The site on this Micrococcaceae tail assembly chaperone poses a mixed chemical problem: exposed leucines and a phenylalanine lie among aspartates and glutamates. A binder has to cover the greasy surface without leaving those acids cut off from water and unpaired.

Target sequence: MADAIKVTDSTKIPAGAKKPQDRKKKVVVEDGYRVLELRGVELRIREELFDDFELLDELSYVDENPGYSGRLLRRMVGQLKYNELIEKIRDEETGRVSIEAGAQLLADLLEAATPN

Starting minibinder, 93 residues: SELTEKEKKAKRLAKFHVLIYLNFPNLSEEQYRALFKRHYKYKLPDEYDEKLAEKFFELFLKFKEKNEGKERPPKELIEEFEEILLKAYRESQ

The binder meets the site through helices 1 and 2, the loop between them, and part of helix 4. All structures here are predicted, and the outcomes are computed from them rather than measured.

## Variant 1: positions 16, 39 and 46

The changes are phenylalanine 16 to tyrosine in helix 1, histidine 39 to arginine in helix 2, and aspartate 46 to glutamate in a noncontacting loop. Phe16 grazes target Leu59, while His39 hydrogen-bonds to that residue's backbone and touches Ser60, Val62 and Asp63.

Computed binding goes up, and all three changes stay. Tyr16 meets target Val62, Asp63 and Ala107 and hydrogen-bonds to the Ala103 backbone, while Arg39 forms a salt bridge with target Asp63. Either polar gain could help, but neither is isolated.

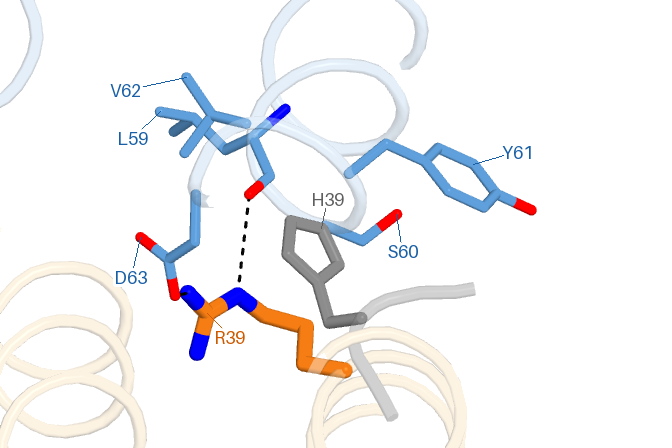
Histidine 39 to arginine is shown with the old side chain gray, the new one orange, and target Leu59 through Asp63 blue. Here and below, any dashes link polar atoms that lie close in one sampled model; the text goes by what most predictions agree on, which may be fewer bonds.

## Variant 2: position 43

Lysine 43 to alanine shortens a helix 2 residue that forms salt bridges with target Asp63 and Glu64.

The variant comes out ahead in the prediction and becomes the running best. Ala43 only brushes those acids. The contacts do not explain the gain, though exposed salt bridges often contribute little.

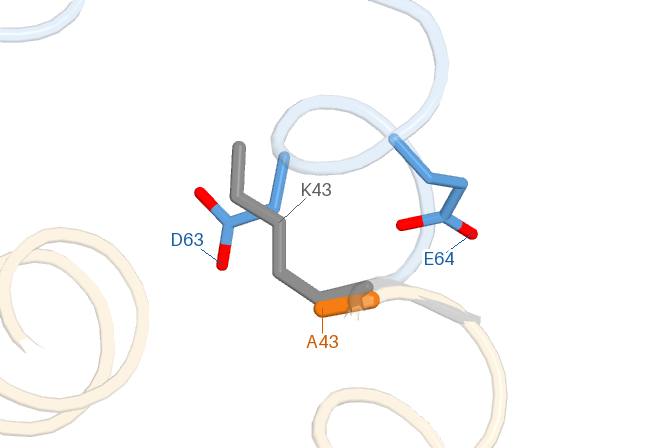
Lysine 43 to alanine appears beside target Asp63 and Glu64.

## Variant 3: positions 38 and 42

Helix 2 takes arginine 38 to methionine and tyrosine 42 to tryptophan. Arg38 pairs with target Asp57, Tyr42 touches target Glu64, and both lie against target Tyr61.

By the score, this is far inferior, and it is dropped. The binder shifts, with Met38 skimming target Ser60 and Trp42 resting on target Tyr61. The lost charge pair or the bulkier ring may be responsible.

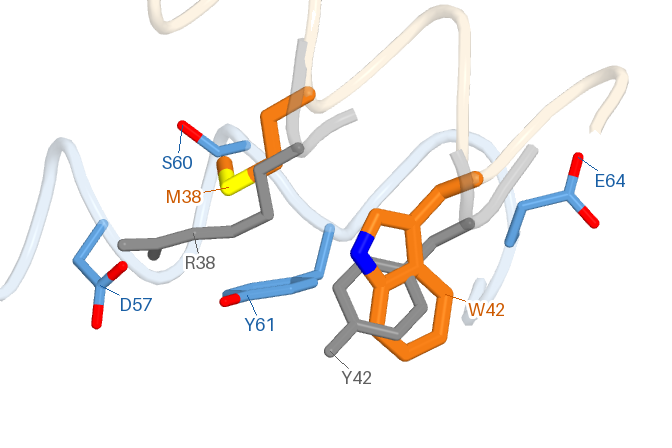
Arginine 38 to methionine and tyrosine 42 to tryptophan appear with target Asp57, Ser60, Tyr61 and Glu64.

## Variant 4: positions 15 and 17

Lysine 15 to leucine and histidine 17 to glutamine both fall in helix 1. Lys15 lightly touches target Gln104 and Ala107, and His17 has no lasting contact.

Computed binding goes up, so both carry forward. Leu15 only grazes target Ala107 and Gln17 stays clear, leaving the gain unexplained by contacts.

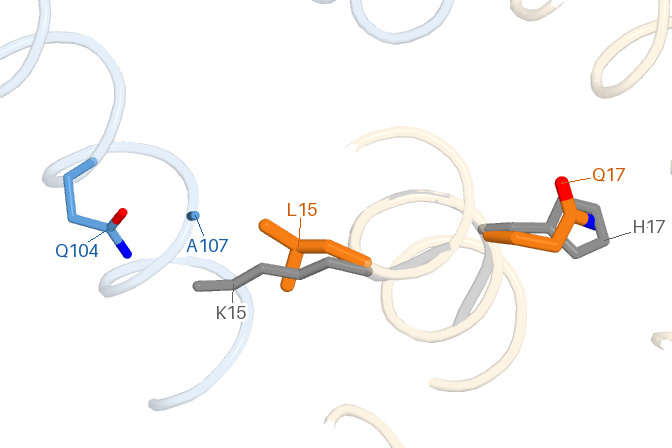
Lysine 15 to leucine and histidine 17 to glutamine appear with target Gln104 and Ala107.

## Variant 5: positions 15 and 19

Helix 1 now takes leucine 15 to isoleucine and leucine 19 to tyrosine. Leu15 brushes target Ala107, and Leu19 nestles against target Ala107, Leu110 and Glu111.

The pair comes out behind in the prediction and is discarded. In a shifted pose, Ile15 meets target Glu111 and Tyr19 reaches target Phe50, Leu55, Leu59 and Leu110. Binder Asn23 loses its hydrogen bonds to target Arg34 and the Leu110 backbone, suggesting that the ring fits only by displacing the helix.

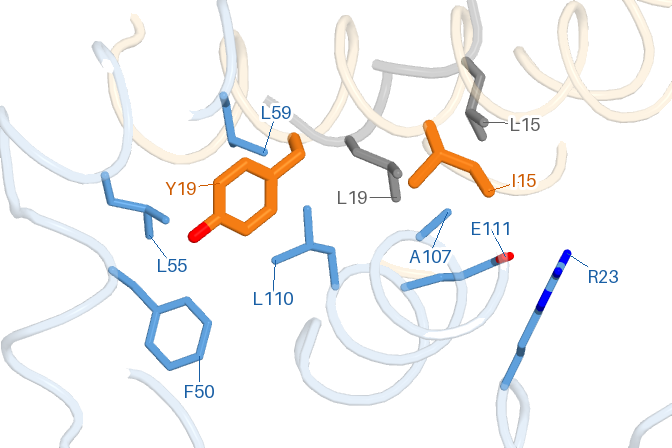
Leucine 15 to isoleucine and leucine 19 to tyrosine appear with target Phe50, Leu55, Leu59, Leu110 and Glu111.

## Variant 6: positions 44, 51 and 58

Leucine 44 to phenylalanine, in a loop, joins lysine 51 to glutamate and glutamate 58 to lysine in helix 3. None of the old residues consistently reaches the target.

The result is superior by the score and becomes the running best. The new residues also stay off the interface, so any effect is probably indirect. Binder Lys9 now touches target Glu64, and binder Arg12 pairs with that acid and hydrogen-bonds to the target's Asp63 backbone. Meanwhile, binder Tyr16 leaves target Ala107 and Leu110.

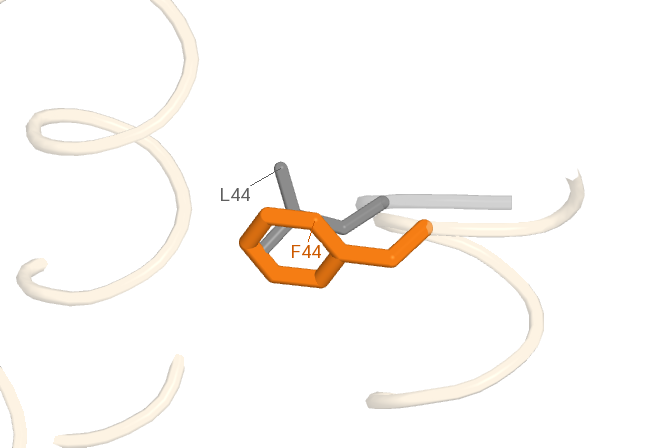
Leucine 44 to phenylalanine is shown with no target residue nearby.

## Variant 7: position 9

Lysine 9 to tyrosine replaces the helix 1 side chain lying against target Glu64.

Computed binding goes down, and lysine stays. Tyr9 makes only glancing contact with target Asp63 and Glu64, and binder Arg12 loses its salt bridge. A flexible cation seems to suit this acidic edge better than a neutral ring.

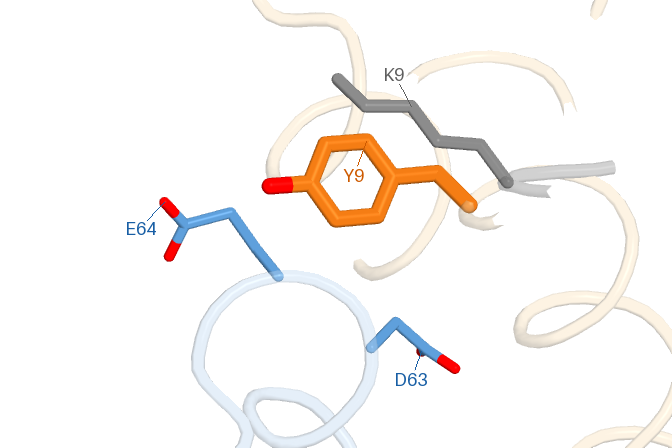
Lysine 9 to tyrosine appears beside target Asp63 and Glu64.

## Variant 8: position 7

Glutamate 7 to aspartate shortens a helix 1 residue outside the interface.

The prediction is about level, and the running best stands. Asp7 keeps the charge and likewise finds no target partner.

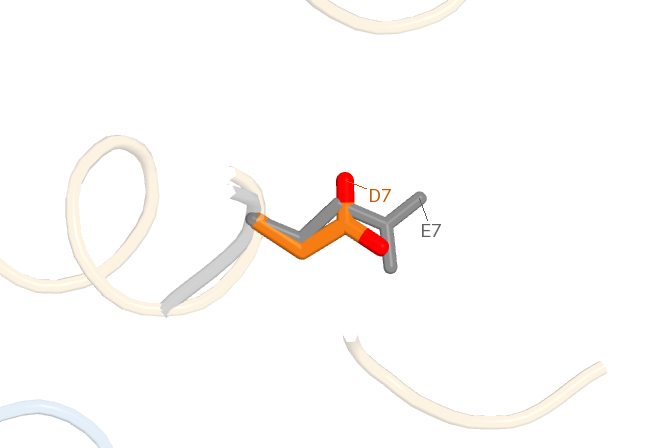
Glutamate 7 to aspartate is shown with the old binder overlaid on the new pose and no target residue nearby.

## Variant 9: positions 9, 16 and 39

This variant combines lysine 9 to leucine, tyrosine 16 to lysine and arginine 39 to glutamine. Lys9 touches target Glu64, Tyr16 covers target Val62 and Asp63, and Arg39 touches target Ser60 and pairs with Asp63.

It comes out far behind in the prediction and is set aside. Leu9 loses contact, Gln39 keeps only target Ser60, and binder Lys16 and Arg12 now pair with target Asp63. These new salt bridges apparently cannot replace the earlier arrangement, including Arg12's hold on target Glu64.

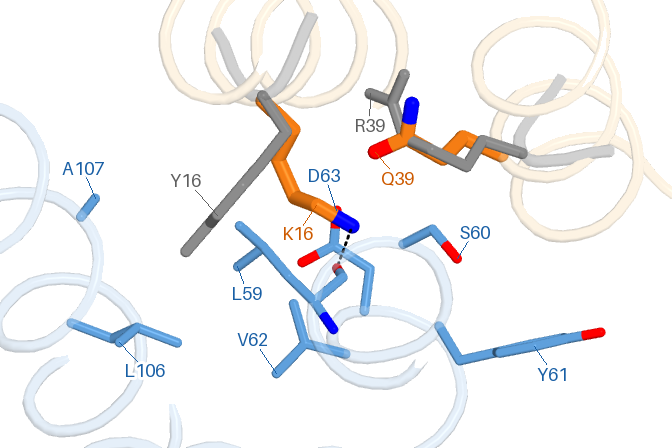
Tyrosine 16 to lysine and arginine 39 to glutamine appear with target Leu59, Ser60, Val62 and Asp63.

## Variant 10: position 34

Alanine 34 to glutamate adds a charge at a helix 2 position without a target partner.

Computed binding is essentially unchanged, and alanine remains. Glu34 makes no lasting contact either, which may explain why an acid is tolerated.

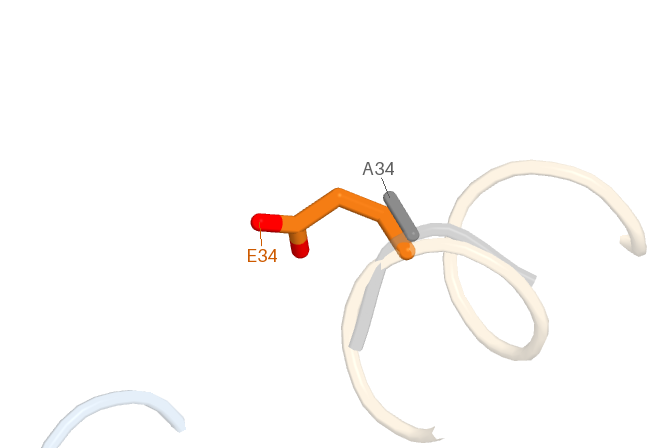
Alanine 34 to glutamate is shown with no target residue in range.

## Variant 11: positions 16, 39 and 43

Two reversions, tyrosine 16 to phenylalanine and arginine 39 to histidine, accompany alanine 43 to methionine. Tyr16 lies on target Val62 and Asp63, Arg39 pairs with that aspartate, and Ala43 touches target Glu64.

Computed binding goes down sharply, so none is kept. Phe16 meets target Val62 and Ala107, His39 hydrogen-bonds to target Asp63, and Met43 leans on the same acid. Binder Lys9 and Arg12 release target Glu64. Disrupted charge pairing is a plausible cause, though no single change can be blamed.

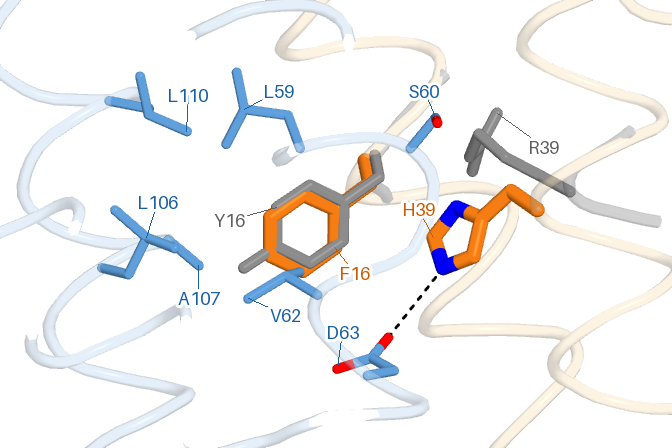
Tyrosine 16 to phenylalanine and arginine 39 to histidine appear with target Ser60, Val62, Asp63 and Ala107.

## Variant 12: position 75

Lysine 75 to aspartate reverses a helix 4 charge that only just reaches target Glu111.

The score is roughly even, and the change is not adopted. Asp75 sits near that glutamate, but water may screen the repulsion at this peripheral spot.

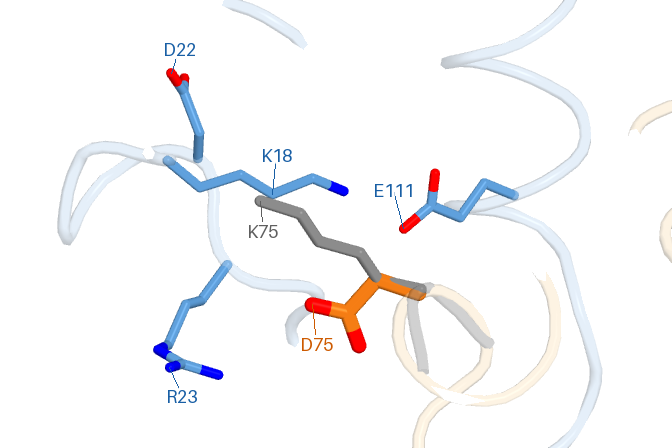
Lysine 75 to aspartate appears with target Lys18, Asp22, Arg23 and Glu111.

## Variant 13: positions 13, 19 and 38

The changes are leucine 13 to asparagine and leucine 19 to phenylalanine in helix 1, plus arginine 38 to tyrosine. Leu13 grazes target Asp63, Leu19 contacts target Ala107, Leu110 and Glu111, and Arg38 bonds with target Asp57, Ser60 and Tyr61.

This set is inferior by the score and is dropped. Asn13 has no partner, Tyr38 retains only target Ser60, and Phe19 reaches target Phe50, Leu59 and Leu110 as the pose shifts. A ring at 19 again accompanies displacement, although losing Arg38 could also account for it.

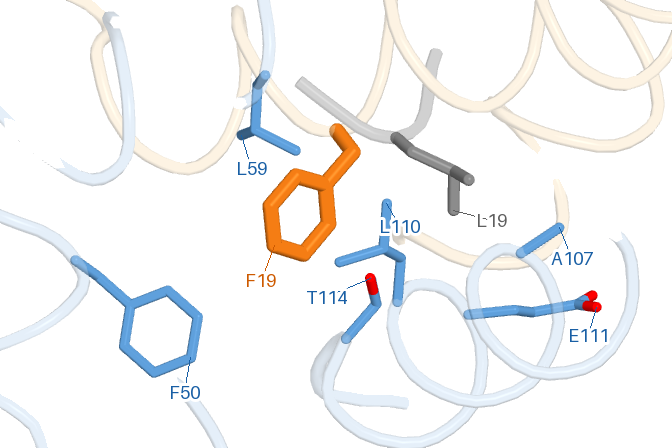
Leucine 19 to phenylalanine appears with target Phe50, Leu59, Ala107, Leu110 and Glu111.

## Variant 14: positions 23, 24 and 42

Asparagine 23 to tryptophan comes with phenylalanine 24 to methionine and tyrosine 42 to threonine. Asn23, ending helix 1, hydrogen-bonds to target Arg34 and the Leu110 backbone. Loop residue Phe24 covers target Phe50, Leu55, Leu56 and Leu59, while Tyr42 contacts target Glu64 and Asn65.

The prediction puts this variant far behind, and it is discarded. The binder docks differently, with Trp23 on those leucines, Met24 touching only target Leu56, and Thr42 on target Asp63 and Glu64. The original polar anchor and its aromatic neighbor probably help set the pose.

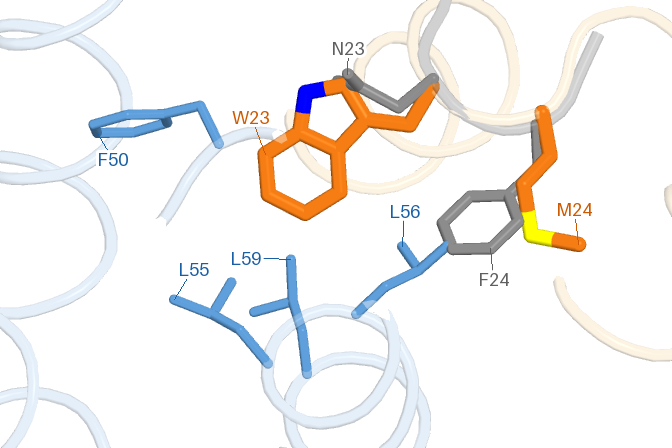
Asparagine 23 to tryptophan and phenylalanine 24 to methionine appear with target Phe50, Leu55, Leu56 and Leu59, the old binder overlaid on the new pose.

## Variant 15: position 12

Arginine 12 to tyrosine alters the helix 1 residue that bonds to the target's Asp63 backbone and Glu64 side chain.

Computed binding goes down steeply, and arginine stays. Tyr12 merely skims target Asp63, Glu100 and Gln104, and binder Lys9 loses target Glu64. Arginine's combination of charge and hydrogen bonding is the likely missing ingredient.

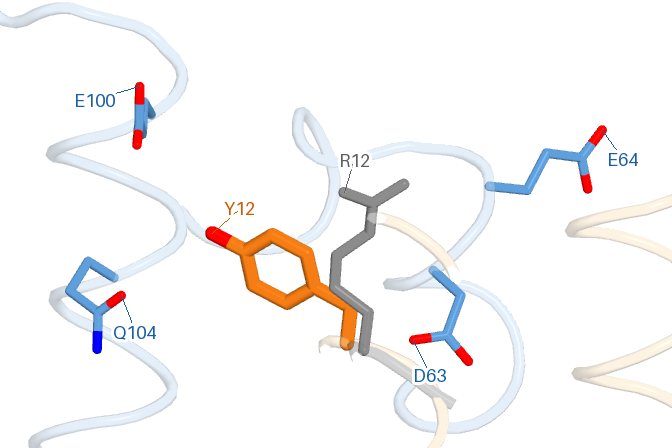
Arginine 12 to tyrosine appears with target Asp63, Glu64, Glu100 and Gln104.

## Variant 16: position 27

Leucine 27 to phenylalanine enlarges a loop residue resting on target Leu56.

The variant is far inferior by the score, so leucine remains. Phe27 keeps the same partner, but binder Arg12 loses its salt bridge to target Glu64 while binder Lys9 gains one. The added bulk may disturb the fit farther along the interface.

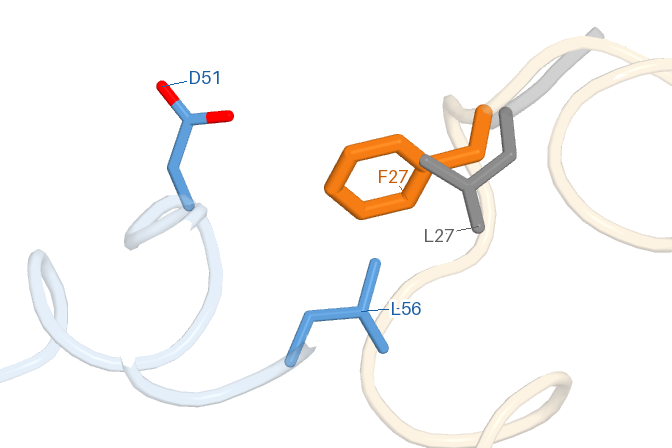
Leucine 27 to phenylalanine appears beside target Asp51 and Leu56.

## Variant 17: position 42

Tyrosine 42 to glutamine replaces a helix 2 ring that touches target Glu64 and hydrogen-bonds to Asn65.

It comes out ahead in the prediction and becomes the running best. Gln42 hydrogen-bonds to the target's Ser60 backbone and lies against Tyr61 and Glu64, while binder Lys9 gains a salt bridge to that glutamate. The slimmer amide probably reaches the backbone more easily.

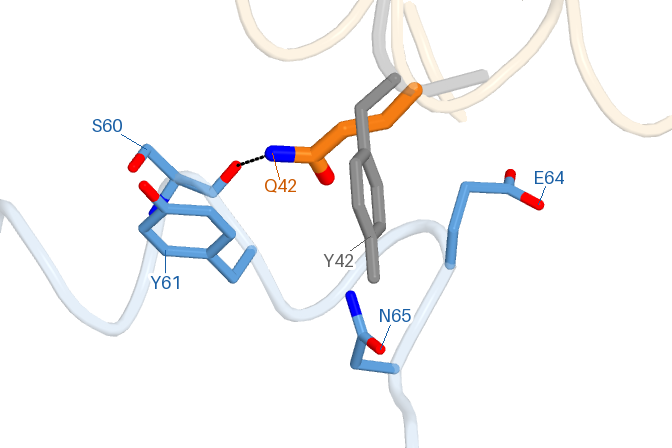
Tyrosine 42 to glutamine appears with target Ser60, Tyr61, Glu64 and Asn65.

## Variant 18: positions 12, 16 and 35

Arginine 12 to tyrosine returns, with tyrosine 16 to phenylalanine and, in helix 2, leucine 35 to isoleucine. Arg12 holds target Asp63 and Glu64, Tyr16 covers target Val62 and Asp63, and Leu35 touches target Leu56.

Computed binding goes down, and the running best stands. Tyr12 meets target Val62, Asp63 and Ala103, Phe16 extends to target Leu106, Ala107 and Leu110, and Ile35 adds target Ser60. The broader packing apparently does not repay the lost salt bridges to target Glu64.

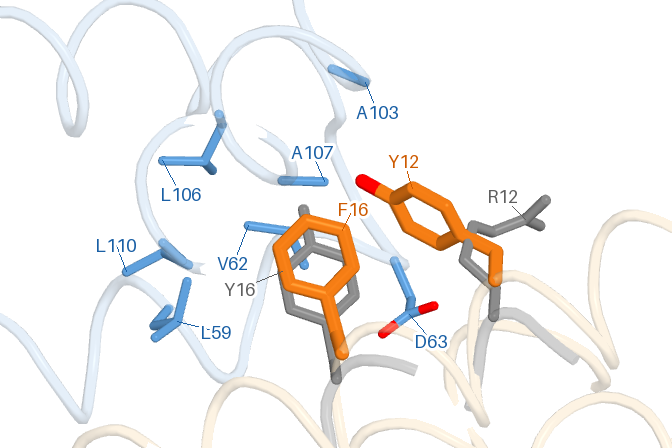
Arginine 12 to tyrosine and tyrosine 16 to phenylalanine appear with target Val62, Asp63, Ala103, Leu106, Ala107 and Leu110.

## What the predictions favor

The overall best is variant 17, far superior to the start by the score and with a confidently predicted interface. It also carries the changes from variants 1, 2, 4 and 6.

Final sequence: SELTEKEKKAKRLALYQVLIYLNFPNLSEEQYRALFKRRYKQAFPEEYDEELAEKFFKLFLKFKEKNEGKERPPKELIEEFEEILLKAYRESQ

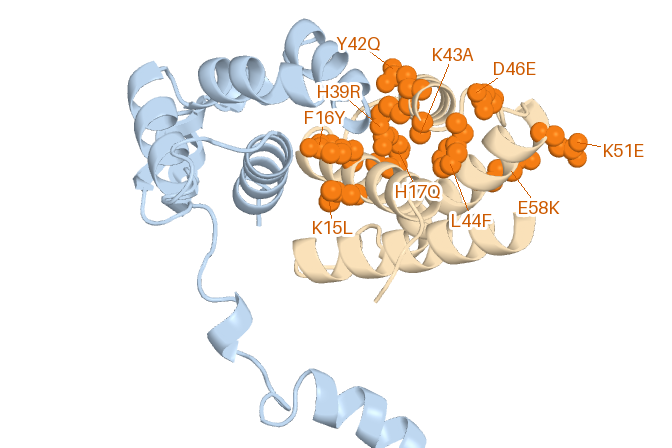
The final complex shows the target in pale blue, the binder in pale orange, and side chains that differ from the start as orange spheres.

The predictions favor a closely fitted hydrophobic center. Binder Leu19 sits against target Ala107 and Leu110, Phe24 covers target Phe50, Leu56 and Leu59, and Leu27 and Leu35 share target Leu56. Beside them, a small amide at binder position 23 bonds to target Arg34 and the Leu110 backbone.

At the acidic rim, they favor well-placed cations: binder Lys9 and Arg12 for target Glu64, Arg38 for target Asp57, and Arg39 for target Asp63. Binder Tyr16 and Gln42 complete this edge, though the evidence for positions 16, 19, 23, 24, 35, 38 and 39 comes only from combined changes. Not every salt bridge helps, since alanine outscores lysine at binder position 43. The predictions argue against aromatic bulk at binder positions 19, 23 and 27, and against trading the charges at 9 and 12 for rings.